Designing a nanobody against a Gfo/Idh/MocA family protein

The target is a Gfo/Idh/MocA family protein from Tetragenococcus koreensis, possibly one domain of it: MRNYQWGIIGTGDIAHQFVSQFKNNQSSISGVAARNFEKTKAFAQEYSIPSAYETVEELLDNPEIDMVYVAVPNNIHHYYITKSLQKGKHVLCGMCQIF

The starting nanobody, numbered sequentially along its chain: EVQLQASGGGLVQPGGSLRLSCAASGISLRFVNVSWYRQAPGKQREVVATILGIDYKVYQDSVEGRFTISRDMAKNTVYLQMNSLKPEDTAVYFCNAMTFSSTFRSYWGQGTQVTVSS

A model of the two together, with the target as the first chain:
């Protein structure tokens, strides 16, 4: 039985809401990446996430990450959703409400 | 038992159109992510189009403007409308549904062959 590994893209309020409420016996949050590496490291430390990546591409290149939560603003989330899907990740998007 | 049935493939000439269907039983496609993937001989499986959330649609660059993904909740079916088909679109097409409700589950349909040649 394989435990799904989540990567978090973004460190804003939506990311905090997702991670702080995360409860699932079949998955873990194993990494986080965002544009500001200092904020990324602080986020990982706050939530005991094992890895803070310097770039989103570095996170997406990790074959052990199965799923990503895209927690960036609407004006840039399309790029990250697309790249995540291209790298074979399952994607959940916290801001994908469309009217 | 969850089943996804992909259908609608066939042989068409370049510039032609096909509509693929992914019909589901055992789960509702209302609140799941549905993706169309394709795999050409000797190549890795690649995502072509995905519908997330209520109606957020993402396409691979090579098909954007030509393919349209849609969801019909009355028929519990997701479609891929493929227009302006090119020989490089030749592949076996698969649908995938990813649930996020009580468990994280990935379901795959059997593939349907699309062949674009003159």
């Amino acid at each position: 039985m394989r435990n799904y590994q989540w990567g978090i893209i973004g460190t804003g309020d939506i990311a905090h809401q997702f991670v702080s409420q995360f409860k699932n016996n079949q998955s873990s949050i194993s990494g986080v990446a965002a544009r500001n590496f200092e904020k990324t490291k602080a986020f990982a430390q706050e939530y005991s996430i094992p890895s803070a990546y310097e770039t989103v591409e570095e996170l997406l290149d990790n074959p052990e990450i199965d799923m990503v939560y895209v927690a960036v603003p609407n004006n840039i989330h399309h790029y990250y959703i697309t790249k995540s899907l291209q790298k074979g990740k399952h994607v959940l998007c916290g801001m994908c409400q469309i009217f | 038992e969850v089943q996804l049935q992909a259908s609608g493939g066939g042989l068409v000439q370049p510039g032609g159109s096909l509509r693929l269907s992914c019909a589901a039983s055992g789960i509702s496609l209302r609140f799941v992510n549905v993706s169309w993937y394709r795999q050409a001989p000797g190549k890795q499986r690649e995502v072509v189009a995905t519908i997330l959330g209520i109606d957020y649609k993402v396409y691979q660059d090579s098909v954007e403007g030509r393919f349209t993904i849609s969801r019909d909740m009355a028929k519990n079916t997701v479609y891929l409308q493929m227009n302006s088909l090119k020989p490089e679109d030749t592949a076996v097409y698969f649908c995938n549904a990813m649930t996020f409700s009580s468990t994280f589950r990935s379901y795959w349909g059997q593939g349907t062959q699309v062949t674009v040649s003159s």

All structures and binding outcomes here are computer predictions, not measurements.

1. With asparagine in place of the binder's Tyr56, does predicted binding go up, go down or stay flat? Result: Down. In the parent sequence (the best design so far, here the starting one), this CDR2 tyrosine lies against the target's His77, Ile81 and Cys96 and hydrogen-bonds to its His78. With asparagine, the binder cannot be placed reliably, so the new contacts are unknown. Asparagine can hydrogen-bond, but probably lacks the reach and surface of the ring. Tyr56 stays.

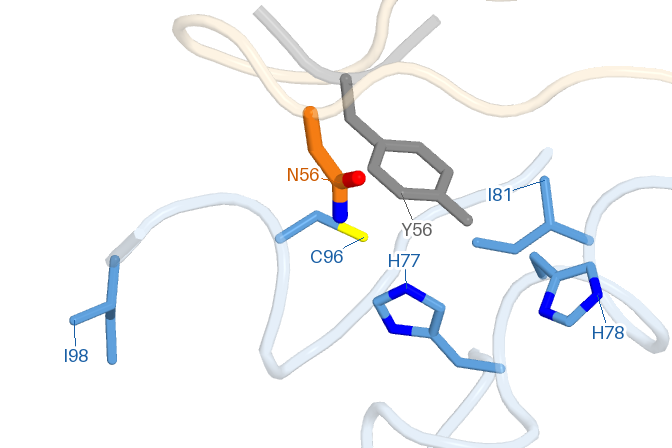
Asparagine (orange, new) in place of Tyr56 (gray, old), with the target's His77, His78, Ile81 and Cys96 in blue. The close-ups each come from a single predicted structure, whose polar contacts are dashed; the text goes by what most predictions agree on, which may be fewer bonds.

2. With phenylalanine in place of Leu52 in CDR2, is the nanobody predicted to be a worse binder than the parent sequence? Result: Yes, it is expected to bind worse. The leucine rests on Val91, in a target strand, while the phenylalanine design has no trustworthy bound structure. Both side chains are nonpolar, so the difficulty may be shape, since a rigid ring adapts less easily than an aliphatic chain. Leucine is retained.

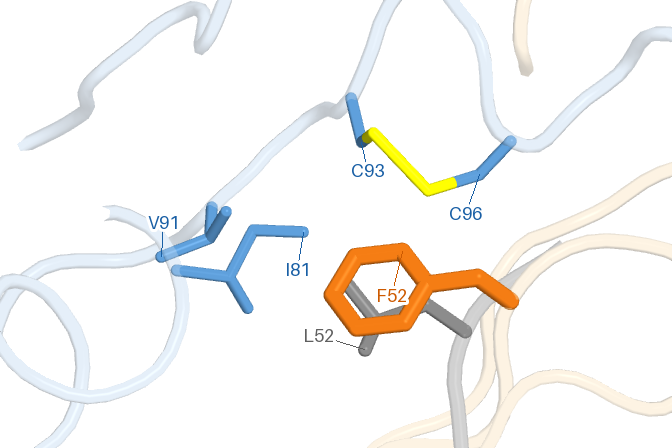
Phenylalanine in place of Leu52, with the target's Ile81, Val91, Cys93 and Cys96.

3. Does a design with aspartate in place of Tyr56 and lysine in place of Ser106 at least match the parent sequence in predicted binding? Result: No, it falls short. The changes remove the CDR2 ring from the target's helix around His78 and add a charge in CDR3, where serine only grazes the target's Tyr4 and His90. The modelled complex is too uncertain to show new contacts. Losing the tyrosine is a plausible cause, given design 1, but lysine may contribute. Neither change is kept.

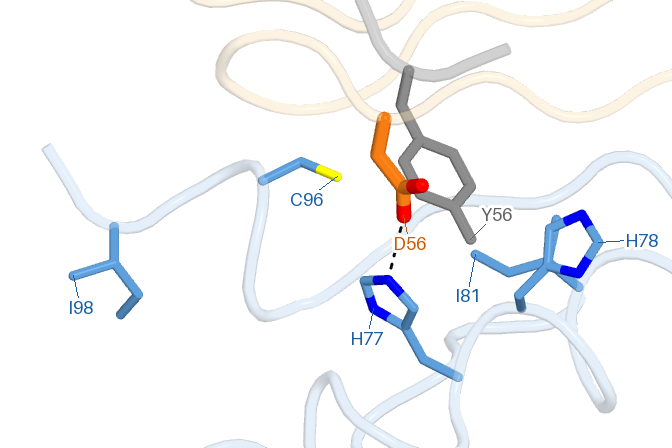
Aspartate in place of Tyr56, with the target's His77, His78, Ile81 and Cys96.

4. Is it fair to say that phenylalanine in place of Met98 in CDR3 outperforms the parent sequence? Result: Yes, by a large predicted margin. Methionine touches Met67 and His90 on the target's strands. Phenylalanine keeps those partners and also reaches the target's Tyr4, while the binder's Phe100 gains contact with His90. The ring appears to cover this partly aromatic patch more fully than methionine does. This design becomes the parent sequence.

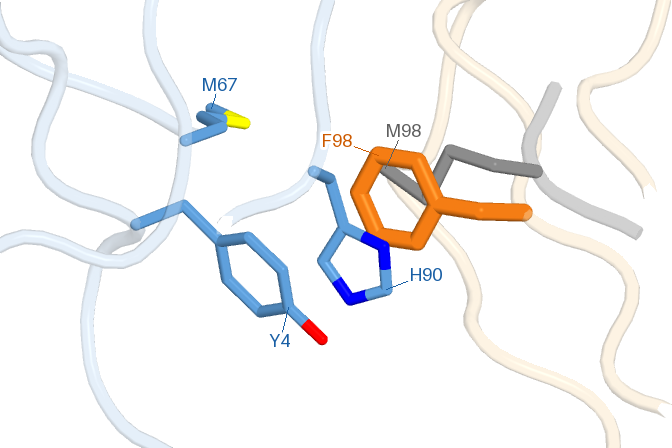
Phenylalanine in place of Met98, with the target's Tyr4, Met67 and His90.

5. Does aspartate in place of the binder's new Phe98 improve predicted binding, or is it a liability? Result: It improves it. Aspartate gives up the target's Tyr4 and Met67 but stays against His90 and forms a hydrogen bond with it. Other binder residues adjust: Phe104 trades Trp6 for His90, Phe100 leaves Met67 and His90, Leu52 reaches Ile81, and Ile54 meets the target's Ile98. A carboxylate is a natural partner for histidine, and that pairing, with the rearrangement, seems to be worth more than the ring's coverage. Asp98 is carried forward.

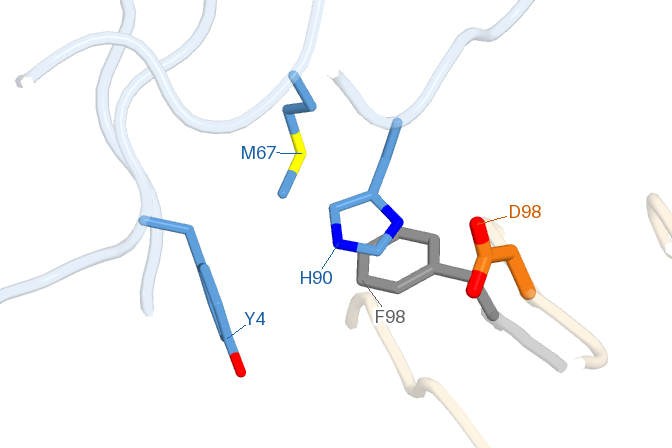
Aspartate in place of Phe98, with the target's Tyr4, Met67 and His90.

6. Do methionine in place of Leu52 and glycine in place of Thr103 compromise predicted binding? Result: No, together they are an improvement. In CDR2, leucine touches the target's Ile81 and Val91, whereas methionine keeps Ile81 and exchanges Val91 for Cys96. In CDR3, threonine only brushes the target's Asn25 and Gln26, and glycine makes no lasting contact. Flexible methionine may fit the nonpolar surface well, or glycine may relax the loop; the two effects cannot be separated. Both changes enter the parent sequence.

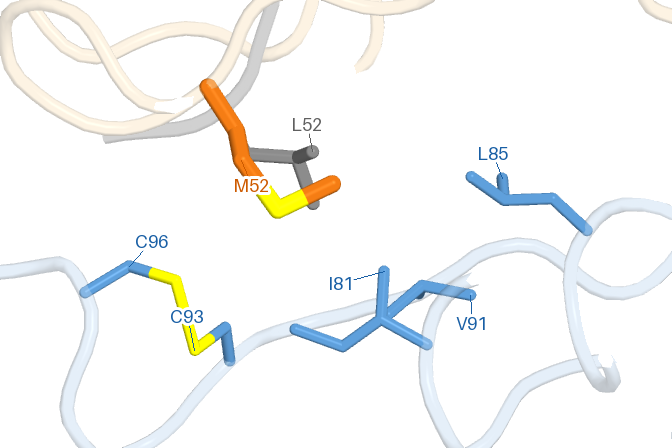
Methionine in place of Leu52, with the target's Ile81, Val91 and Cys96.

7. Up, down or flat: what happens to predicted binding with valine in place of Ser106 in CDR3? Result: Down. Serine only skims the target's His90, and valine sits more firmly against it. The contacts alone do not explain the loss, though a branched, nonpolar group may be a poor neighbor for a histidine already paired with the binder's Asp98. Serine stays.

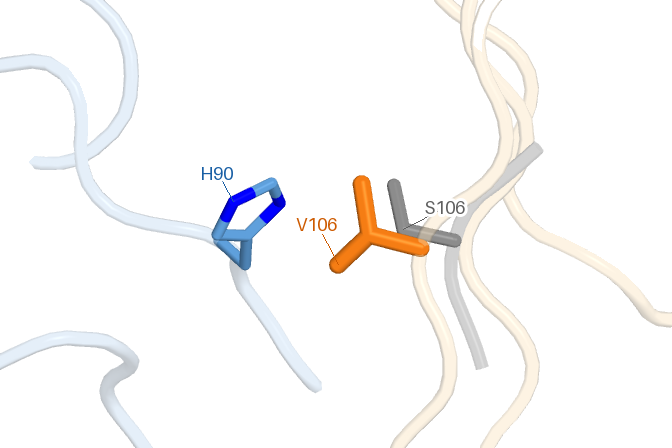
Valine in place of Ser106, with the target's His90.

8. Is the nanobody expected to bind worse with leucine in place of Phe100 in CDR3? Result: Yes, far worse. Phenylalanine lies against Trp6, Val91 and Leu92 on the target's strands. Of these, leucine keeps only Leu92, and it picks up Gln97. The binder settles differently, with its Met52 touching Val91 and its Ser102 meeting the target's Phe18 and Phe22. The new contacts evidently do not compensate, which suggests that the large, flat ring anchors the loop. Phe100 is retained.

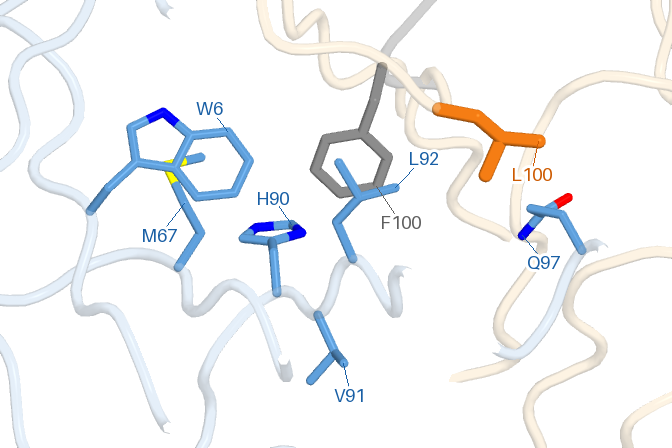
Leucine in place of Phe100, with the target's Trp6, Val91, Leu92 and Gln97.

9. With phenylalanine in place of Asp98 and glutamate in place of Arg105, both in CDR3, is predicted binding at least as good as that of the parent sequence? Result: No, it misses that bar. Phenylalanine contacts the target's Met67 and His90 but cannot make aspartate's hydrogen bond. The binder's Phe100 returns to Met67 and His90, and its Phe104 moves from His90 back to Trp6. Neither residue at position 105 engages the target steadily, so position 98 is the likelier cause, although this design cannot settle that. Both changes are dropped.

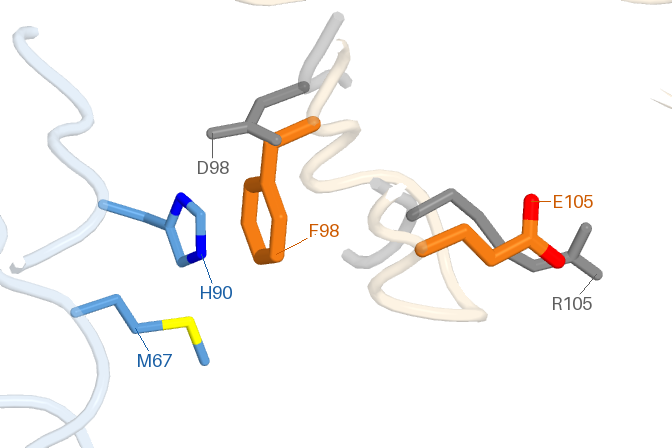
Phenylalanine in place of Asp98 and glutamate in place of Arg105, with the target's Met67 and His90.

10. Does glutamate in place of Arg105, on its own, outperform the parent sequence? Result: No, predicted binding is on par. Neither the arginine nor the glutamate has a stable partner on the target, which probably explains why even a charge reversal matters so little here. The parent sequence keeps arginine.

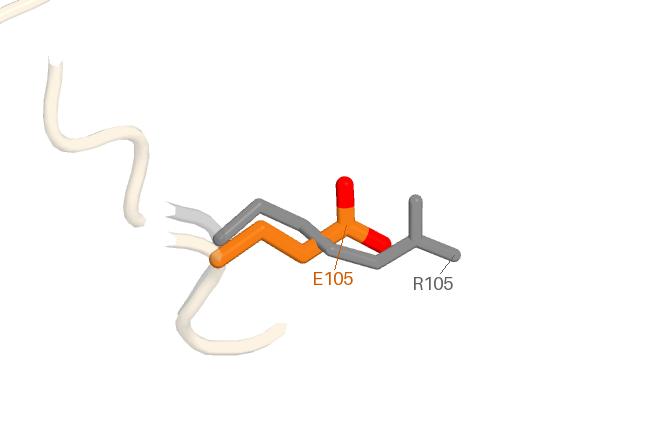
Glutamate in place of Arg105, with no target residue near enough to draw.

11. Is phenylalanine in place of Asp98, on its own, a predicted help or a liability? Result: It is a liability. The ring still touches the target's His90, but the hydrogen bond is gone, and the binder's Phe100 and Phe104 rearrange as in design 9. This change is therefore enough to account for that design's loss. The predictions rank aspartate above phenylalanine here, and phenylalanine above methionine, which suggests that a polar match to His90 counts for more than bulk. Asp98 stays.

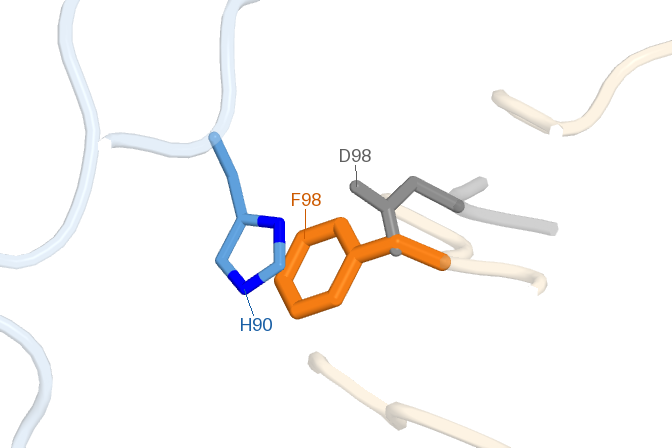
Phenylalanine in place of Asp98, with the target's His90.

12. Does tyrosine in place of Phe104 in CDR3 compromise predicted binding? Result: Yes, severely. Both rings lie against the target's Tyr4, Met67 and His90, and tyrosine adds a hydrogen bond to His90, so the contacts offer no direct explanation. The hydroxyl may be costly to bury, or it may disturb the pairing of His90 with the binder's Asp98. An added hydrogen bond is no guarantee of a gain, and phenylalanine is kept.

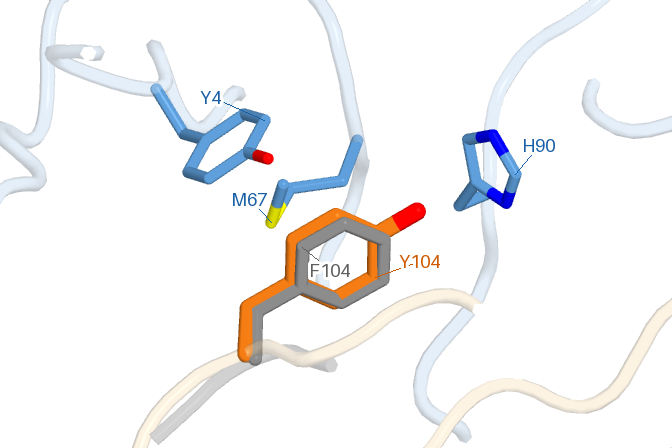
Tyrosine in place of Phe104, with the target's Tyr4, Met67 and His90.

13. With histidine in place of Tyr56 and valine in place of Ser106, does predicted binding rise, fall or hold level? Result: It falls a long way. Histidine keeps the hydrogen bond to the target's His78 and still touches His78, Ile81 and Cys96, but loses His77. Valine again presses against the target's His90. Since valine alone costs less in design 7, the smaller, more polar ring at position 56 probably adds to the loss. Neither change is carried forward.

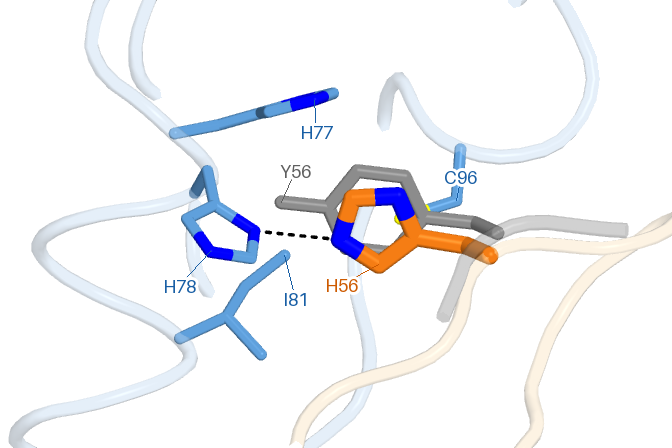
Histidine in place of Tyr56, with the target's His77, His78, Ile81 and Cys96.

14. Does glutamate in place of Met52 in CDR2 make a worse binder than the parent sequence? Result: Yes, it is predicted to bind much worse. Methionine nestles against the target's Ile81 and Cys96. Glutamate leaves both, lying instead against Cys93 and hydrogen-bonding to its backbone, while the binder's Val58 loses the target's His78. That bond probably cannot repay the cost of putting a charge in a largely nonpolar site. Met52 remains.

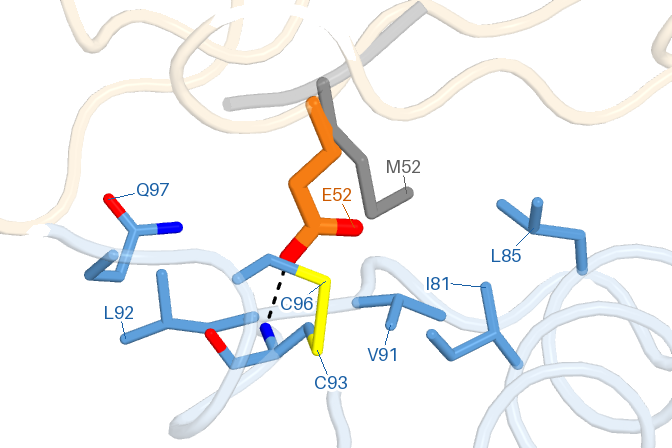
Glutamate in place of Met52, with the target's Ile81, Cys93 and Cys96.

15. Does tryptophan in place of Phe104 give a design at least as good as the parent sequence? Result: No, its predicted binding falls short. Tryptophan meets the same target residues as phenylalanine, namely Tyr4, Met67 and His90, so the contacts do not reveal the cause. Taken with the greater loss for tyrosine, this suggests that the site prefers a compact ring without a polar group. Phe104 stays.

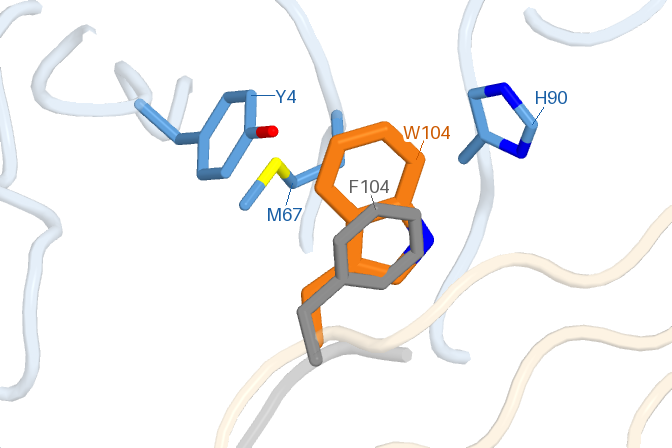
Tryptophan in place of Phe104, with the target's Tyr4, Met67 and His90.

16. Can a design with serine in place of Gly53 and aspartate in place of Ile54, both in CDR2, be said to outperform the parent sequence? Result: No, it is predicted to underperform. Position 53 has no persistent target contact either way. Isoleucine lightly touches the target's Phe99, and aspartate instead grazes Cys96. The binder also moves on the target: its framework Val47 slides from Leu85 to Gln86, Met52 leaves Cys96 and gains Leu85, and Tyr56 loses His77 and gains a hydrogen bond to Thr82. Either the lost glycine flexibility or the new charge could unsettle the loop. Both changes are dropped.

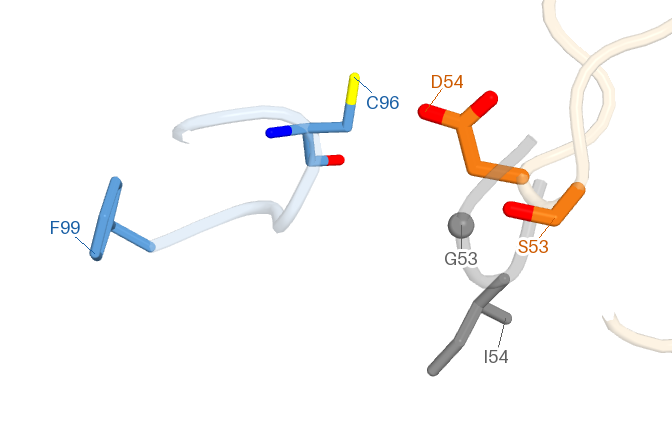
Serine in place of Gly53 and aspartate in place of Ile54, with the target's Cys96 and Phe99.

The best design overall is design 6, with methionine in place of Leu52, aspartate in place of Met98 and glycine in place of Thr103. It is predicted to bind far better than the starting nanobody, and its modelled interface is moderately confident.

Its sequence: EVQLQASGGGLVQPGGSLRLSCAASGISLRFVNVSWYRQAPGKQREVVATIMGIDYKVYQDSVEGRFTISRDMAKNTVYLQMNSLKPEDTAVYFCNADTFSSGFRSYWGQGTQVTVSS

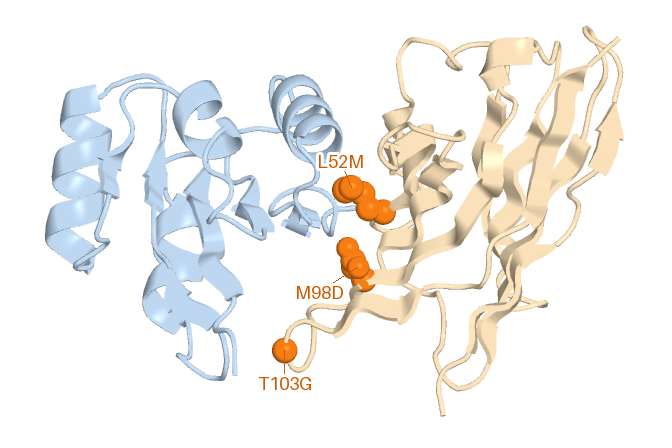
The whole final complex, with the target in pale blue, the binder in pale orange and the side chains that differ from the start as orange spheres.

On the target's helix, the predictions favor a tyrosine at binder position 56, covering His77, Ile81 and Cys96 and hydrogen-bonding to His78. Beside it, position 52 appears to need a flexible, nonpolar chain for Ile81 and Cys96, although methionine's advantage is seen only together with Gly103. The binder's Val47, Thr50 and Val58 cover Leu85, and its Asn33 in CDR1 hydrogen-bonds to the backbone of Val91, but these positions are untested.

On the target's strands, the predictions favor aspartate at binder position 98 to pair with His90, flanked by phenylalanines: Phe100 against Trp6, Val91 and Leu92, and Phe104 against Tyr4, Met67 and His90. Binder position 105 tolerates either charge. The predictions argue against smaller polar residues at 56, a ring or negative charge at 52, leucine at 100, tyrosine or tryptophan at 104, valine at 106, and serine at 53 combined with aspartate at 54.